Interviewer: The target is a globin from Bacteroidota. Where does the minibinder sit on it?

Designer: Two binder helices lie across a helical face and its neighbouring loops. All structures and binding outcomes here are computed predictions, not measurements.

Interviewer: The target sequence is: MKTIPSLYEWAGGMPVFESMMMRFYDKVLLDPLLEPVFKHMSSDHRLHVAHFFAEVFGGPAFYSTSEGSHFKMIQHHIGKHLTEAHRKQWIHLLVETADELELPDDPEFRSAFMAYVEWGTRLALINSNLDEVPLAEDEPMPKWGWGVPGGPYLG

The 88-residue starting binder is: MSRREARRRYIRRIFEEADKAYEDLADNMEERFRKKGFSEEDQERAERAVDYMGIEYIRIFAYQARLLLRLDDDDDDDDDDFFDFFRR

In silico complex, binder last:
Amino acid sequence: MKTIPSLYEWAGGMPVFESMMMRFYDKVLLDPLLEPVFKHMSSDHRLHVAHFFAEVFGGPAFYSTSEGSHFKMIQHHIGKHLTEAHRKQWIHLLVETADELELPDDPEFRSAFMAYVEWGTRLALINSNLDEVPLAEDEPMPKWGWGVPGGPYLG
Amino acid sequence: MSRREARRRYIRRIFEEADKAYEDLADNMEERFRKKGFSEEDQERAERAVDYMGIEYIRIFAYQARLLLRLDDDDDDDDDDFFDFFRR
């Protein structure tokens, strides 16, 4: 069959995203730089981030239908005043987690994964210094893929 | 500052960050694959994959810009507003 898998399918589906977020946030809560930012996170935060990530990568719409929205994800960052040091350490711990859990290590997946993370964390950083959300409440979720033309599976 | 101006400034800011994100991506992926001892073939695959991500950034940004223009009801304005978007 000619169907190209989503990044979500290629990564191994929801169990992988949930495991990654659980282990990742264990590292965050032990990290001296990041712990102060995340120590008051809600008990279901890790699950919500896993569902958000999965949905962005082509997985089921669990986050946007019952847990949050693109608007609410941005709203969570308003006024937090994050720094470049926070952003880089967050990425570092996430990549470490992906390696420990043996997420696919092919150049195509890791480039797509890292590209989204570099983009998304920069948006979070910008949003953390805003007073209000610059988008409508019905703003659709971002979607991420393999890039073009034709993607890595069509040649 | 109006909501329309705030949204345009926001999009301009994320445009300016796109070059930084792409540069950091390219550097990070080159270093990663070198450290892992990937073959020259795998390094060439990584370079192409990074190039494709530049296209993905452009697509995501264009989508967000169209959504912001929808919120502003772009039919009331044939004049310079879109052009000013790229100047600020």

Each design is compared with the parent sequence, the best so far. What does F15Y+N28A+M53N do?

Designer: Binder Phe15 has no steady contact, Asn28 hydrogen-bonds to target Glu118, and Met53 lies against target Ser111, Ala112, Ala115, Trp144 and Trp146. Predicted affinity holds about level, so the parent sequence stays. Of the new residues, only Asn53 keeps a contact, with target Ala115. The lost interactions may be dispensable, or the changes may offset each other.

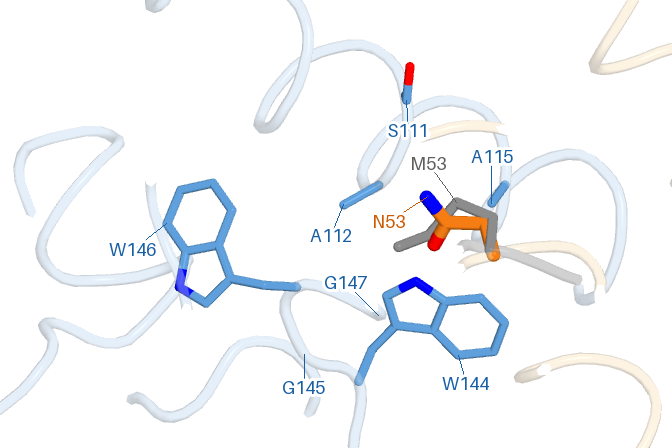
M53N is shown near target Ser111, Ala115 and Trp144, with the old side chain gray, the new one orange and target residues blue. Dashes in these pictures mark polar contacts in a single prediction; the discussion ignores those that don't recur across predictions.

Interviewer: What about D19L+F38W+M53N?

Designer: Binder Asp19 has no stable partner, Phe38 touches target Pro107 from a loop, and Met53 sits as before. Predicted affinity rises, and this becomes the parent sequence. Trp38 keeps the proline contact, Asn53 hydrogen-bonds to target Ser111 and touches Ala115, and Leu19 finds no partner. The larger ring, the hydrogen bond or leucine's helix preference could each help, but none is isolated.

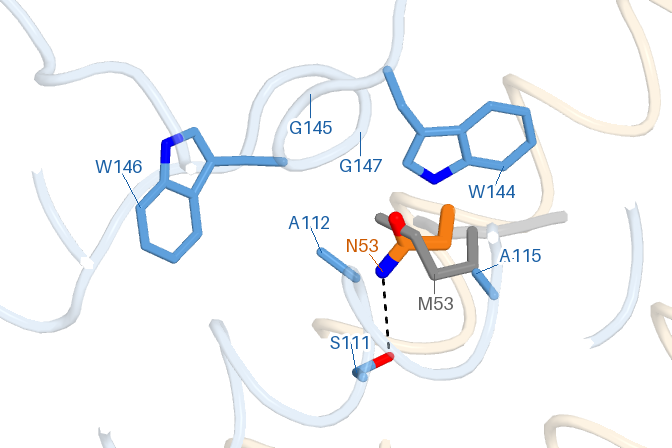
M53N is shown with target Ser111, Ala112, Ala115 and Trp146.

Interviewer: And I14V+E41L+I55Y?

Designer: Binder Ile14 touches target Trp119 and Leu123, Glu41 hydrogen-bonds to target Tyr153, and Ile55 meets target Val148. Predicted affinity is essentially unchanged, and the changes are not kept. Val14 retains both contacts, Leu41 only grazes Tyr153, and Tyr55 has no lasting contact, suggesting some tolerance at these positions.

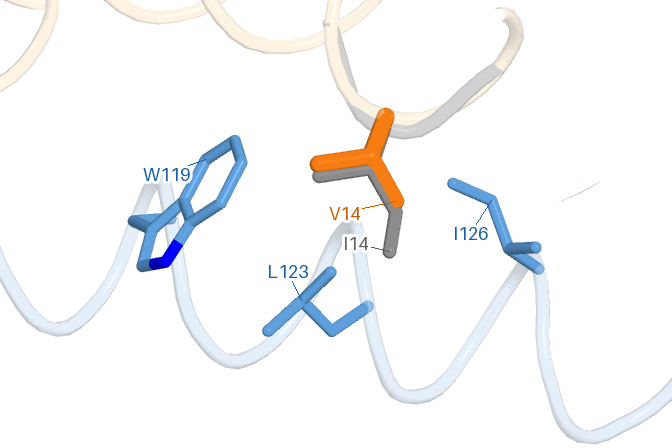
I14V is shown beside target Trp119, Leu123 and Ile126.

Interviewer: How does I14M+L25I+W38F fare?

Designer: Binder Leu25 rests on target Met114 and Ala115, with Ile14 on target Trp119 and Leu123, and Trp38 on target Pro107. Predicted affinity falls. Met14 and Ile25 keep those partners, but Phe38 leaves the proline and just brushes target Asp105. The smaller ring may be responsible, or branched isoleucine may suit the helix less.

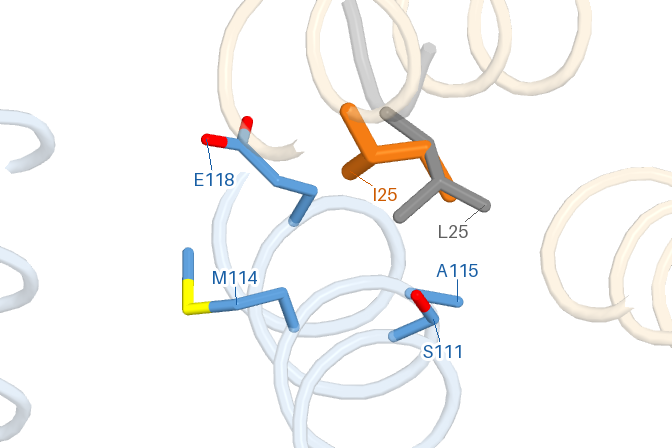
L25I is shown with target Met114, Ala115 and Glu118.

Interviewer: What happens with A21Y+D42N+Y52I?

Designer: Binder Ala21 touches target Arg122, and Asp42 skims target Pro107. Tyr52 lies along the target loop from Gly147 to Gly150, with a backbone hydrogen bond to Val148. Predicted affinity falls sharply. Tyr21 and Asn42 gain contact, but Ile52 loses that bond, Pro149 and Gly150. A flat ring probably suits this glycine-rich loop better, though bulk at binder position 21 may also hurt.

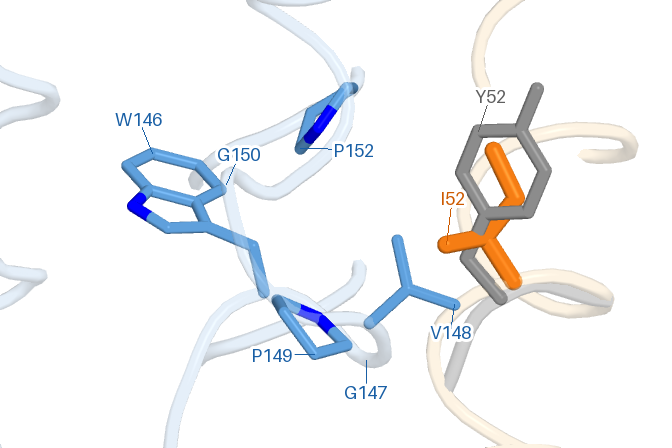
Y52I is shown against target Gly147, Val148, Pro149 and Gly150.

Interviewer: And Y10H+D24H+Y57R?

Designer: Binder Tyr10 contacts target Ile126, Leu130 and Pro134 and hydrogen-bonds to Asn127. Asp24 forms a salt bridge with target Arg122. Tyr57 touches target Trp119 and Trp144 and bonds to the Ala115 backbone. There is a large fall in predicted affinity. His10 keeps only Pro134, His24 trades the bridge for a hydrogen bond, and Arg57 loses Trp144. Polar replacements likely cover these hydrophobic patches poorly.

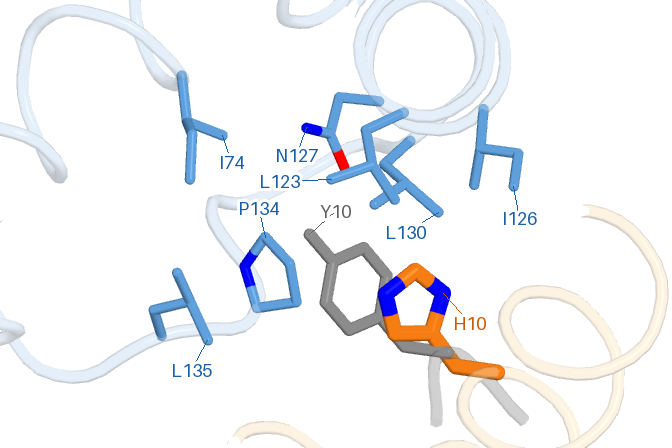
Y10H is shown among target Ile126, Asn127, Leu130 and Pro134.

Interviewer: What of Y10Q+V50A+E56K?

Designer: Binder Tyr10 covers that same patch, Val50 bonds through its backbone to target Ser111, and Glu56 leans on target Trp144. Predicted affinity falls. Ala50 keeps its bond and Lys56 adds one to the target Gly145 backbone, but Gln10 scarcely reaches Ile126 and Leu130. Losing the aromatic ring is a plausible cause.

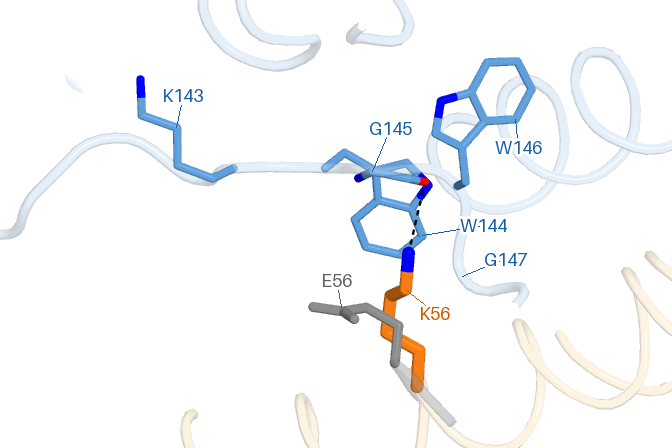
E56K is shown near target Trp144, Gly145 and Gly147.

Interviewer: How about E17W+N28T+E56F?

Designer: Binder Glu17 pairs with target Arg122 and touches Ile126, Asn28 bonds to target Glu118, and Glu56 contacts target Trp144. Here predicted affinity falls. Trp17 and Phe56 keep the same neighbours, but the salt bridge and hydrogen bond disappear. The binder also shifts, taking its Tyr10 and Arg13 off target Ile126, perhaps to accommodate the added bulk.

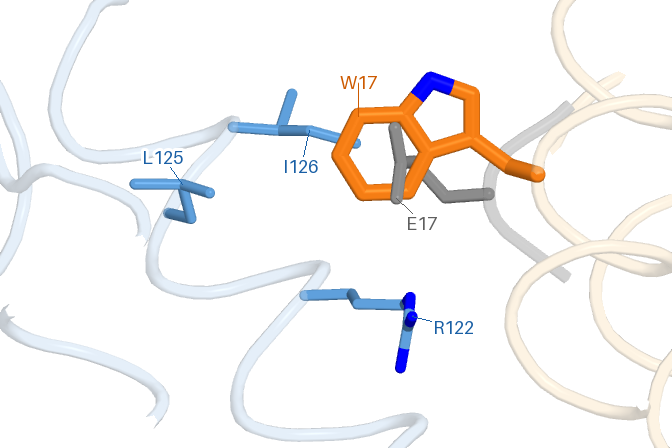
E17W is shown beside target Arg122 and Ile126.

Interviewer: What does R32K+Y57K+I60R do?

Designer: Binder Arg32 forms salt bridges with target Asp99 and Asp105, while Tyr57 and Ile60 both cover target Trp119 and Trp144. Predicted affinity falls steeply. Lys32 preserves the bridges, but Lys57 keeps only Trp144 and Arg60 leaves both rings. Placing charges against the tryptophans is the likelier problem.

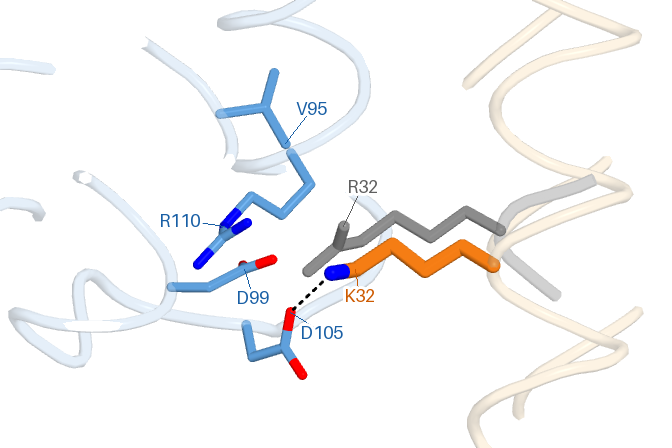
R32K is shown with target Asp99, Asp105 and Arg110.

Interviewer: And A21P+D24E+V50T?

Designer: Binder Ala21 and Asp24 both meet target Arg122, and the Val50 backbone bonds to target Ser111. Predicted affinity falls a long way. The binder cannot be placed reliably, so contacts offer no explanation. Proline lacks the backbone hydrogen that a helix needs and may disrupt the first helix.

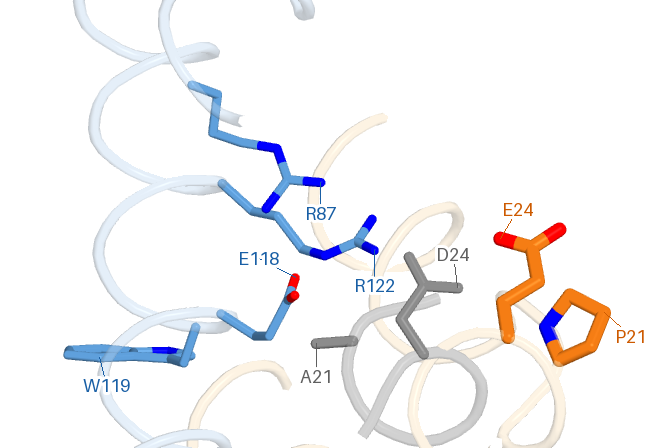
D24E and A21P are shown with target Arg87, Glu118, Trp119 and Arg122.

Interviewer: What comes of M29Q+N53R+Y57M?

Designer: Binder Met29 touches target Arg110 and Ser111, Asn53 bonds to that serine, and Tyr57 spans target Ala115 and the two tryptophans. Predicted affinity falls. Gln29 bonds to Ser111 and Arg53 to the target backbone at Gly145 and Trp146, but Met57 makes only glancing contact. The new bonds apparently cannot offset that loss and binder Tyr52's reduced contact with the loop.

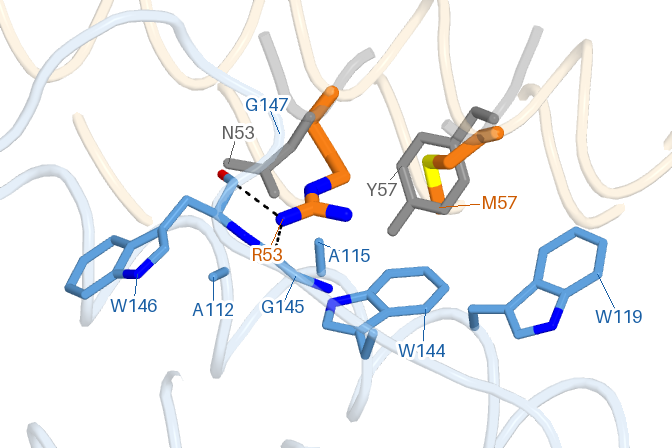
N53R and Y57M are shown among target Ala115, Trp119, Trp144 and Trp146.

Interviewer: And A21K+D24W+E56Q?

Designer: Binder Ala21 and Asp24 face target Arg122, and Glu56 faces target Trp144. The fall in predicted affinity is large. Lys21 and Trp24 reach target Glu118, and Gln56 bonds to the target Gly145 backbone, but position 24 loses its salt bridge and the binder moves. Larger side chains may push the first helix out of place.

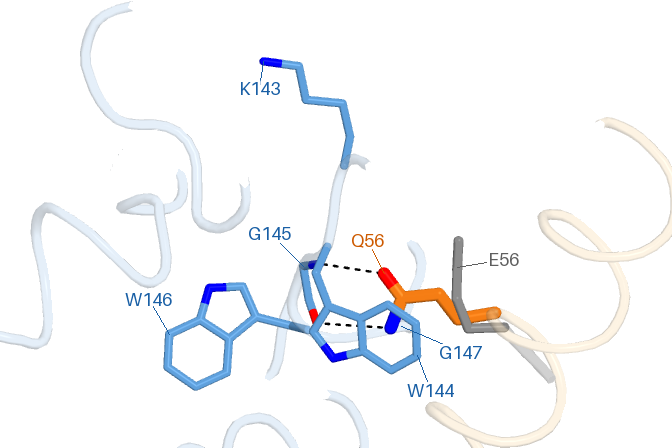
E56Q is shown beside target Trp144, Gly145 and Gly147.

Interviewer: How does R32H+K36H+Y52E compare?

Designer: Binder Arg32 pairs with target Asp99 and Asp105, Lys36 also pairs with Asp105, and Tyr52 lines the target's glycine-rich loop. Predicted affinity falls. The histidines make hydrogen bonds instead of salt bridges, and Glu52 holds only target Val148. Reduced charge pairing and loop coverage could both contribute.

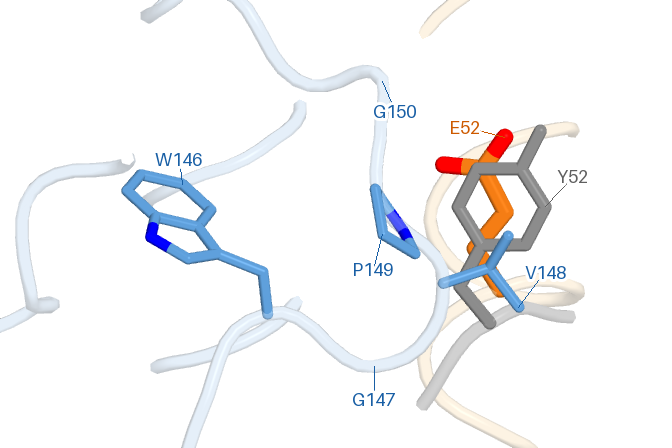
Y52E is shown against target Gly147, Val148, Pro149 and Gly150.

Interviewer: What about E17A+D42Q+L67R?

Designer: Binder Glu17 pairs with target Arg122 and touches Ile126, Asp42 grazes target Pro107, and Leu67 has no steady contact in the parent sequence. Predicted affinity rises, so all three changes carry forward. Ala17 still touches Arg122, Gln42 settles against Pro107, and Arg67 forms a salt bridge with target Glu139. Binder Asp24 gains another with target Arg87. These gains, perhaps with alanine's helix preference, seem to outweigh the lost bridge.

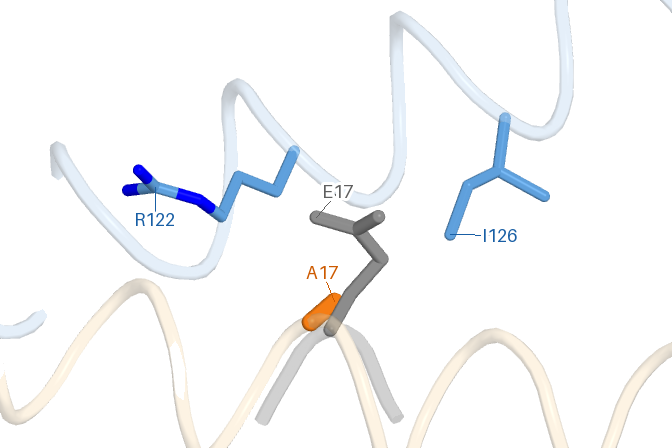
E17A is shown beside target Arg122 and Ile126.

Interviewer: And L25Y+R32K+Y57L?

Designer: Binder Leu25 sits on target Ser111, Met114 and Ala115, Arg32 pairs with the target aspartates, and Tyr57 spans Ala115 and the tryptophans. Predicted affinity falls sharply. Tyr25 adds target Glu118, Lys32 loses the salt bridges, and Leu57 keeps the tryptophans but loses Ala115 and its hydrogen bond. Since Lys32 keeps its bridges in an earlier design, the accompanying changes may be disturbing the fit.

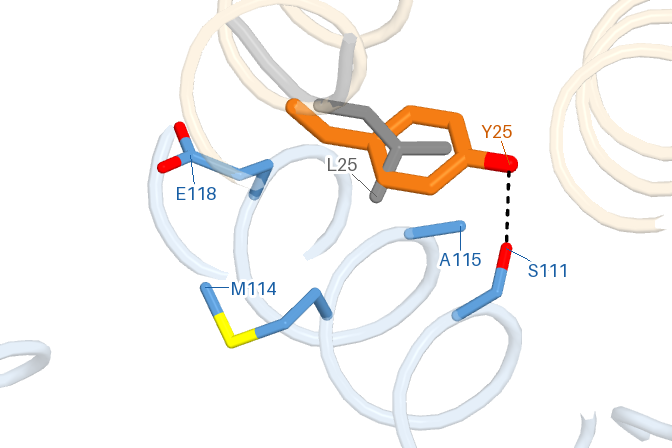
L25Y is shown with target Ser111, Met114, Ala115 and Glu118.

Interviewer: What does Y10F+L25I+N53S do?

Designer: Binder Tyr10 and Asn53 hydrogen-bond to target Asn127 and Ser111 respectively, and Leu25 sits as just described. Predicted affinity falls. Phe10 keeps the hydrophobic contacts without the bond, Ile25 exchanges target Ser111 for Glu118, and Ser53 hardly reaches the target. The missing bonds may matter, as may isoleucine's shape.

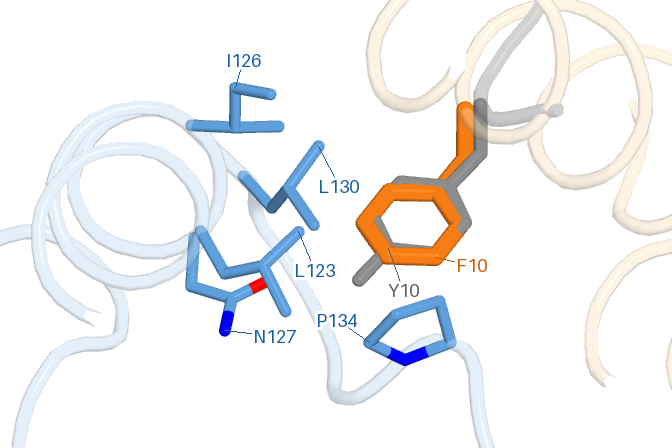
Y10F is shown among target Ile126, Asn127, Leu130 and Pro134.

Interviewer: Which design is best overall?

Designer: The one combining D19L+F38W+M53N with E17A+D42Q+L67R. Its predicted affinity is far above that of the start, and its interface is modelled with confidence. Its sequence is: MSRREARRRYIRRIFEAALKAYEDLADNMEERFRKKGWSEEQQERAERAVDYNGIEYIRIFAYQARRLLRLDDDDDDDDDDFFDFFRR

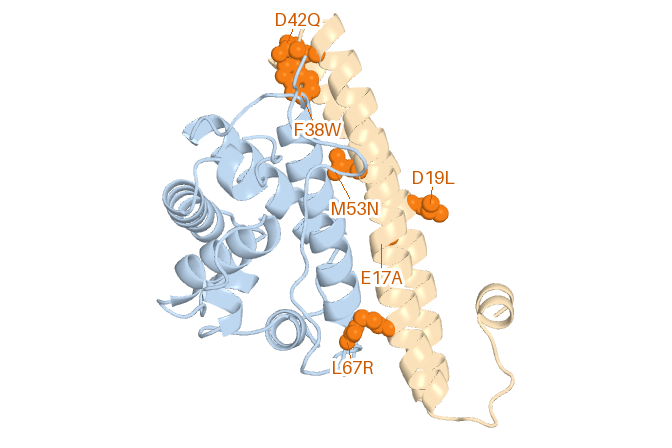
The final complex is shown with the target pale blue, the binder pale orange and side chains that differ from the start as orange spheres.

Interviewer: What does this target want from a binder?

Designer: The changes come in groups, so individual preferences are inferences. The predictions favor three binder tyrosines: Tyr10 on the target patch around Ile126 and Asn127, Tyr52 along the target's glycine-rich loop, and Tyr57 against target Trp119 and Trp144, bonded to the Ala115 backbone. Every design replacing one of them has lower predicted affinity.

Around these, they favor a binder with small Ala21, hydrophobic Leu25 and Ile60, Trp38 on target Pro107, and Asn53 bonded to target Ser111. Charges fit where they have partners: binder Asp24 with target Arg87 and Arg122, binder Arg32 with target Asp99 and Asp105, and binder Arg67 with target Glu139. They disfavor proline within the first helix, added bulk along its contact face, and positive charges at binder positions 57 and 60.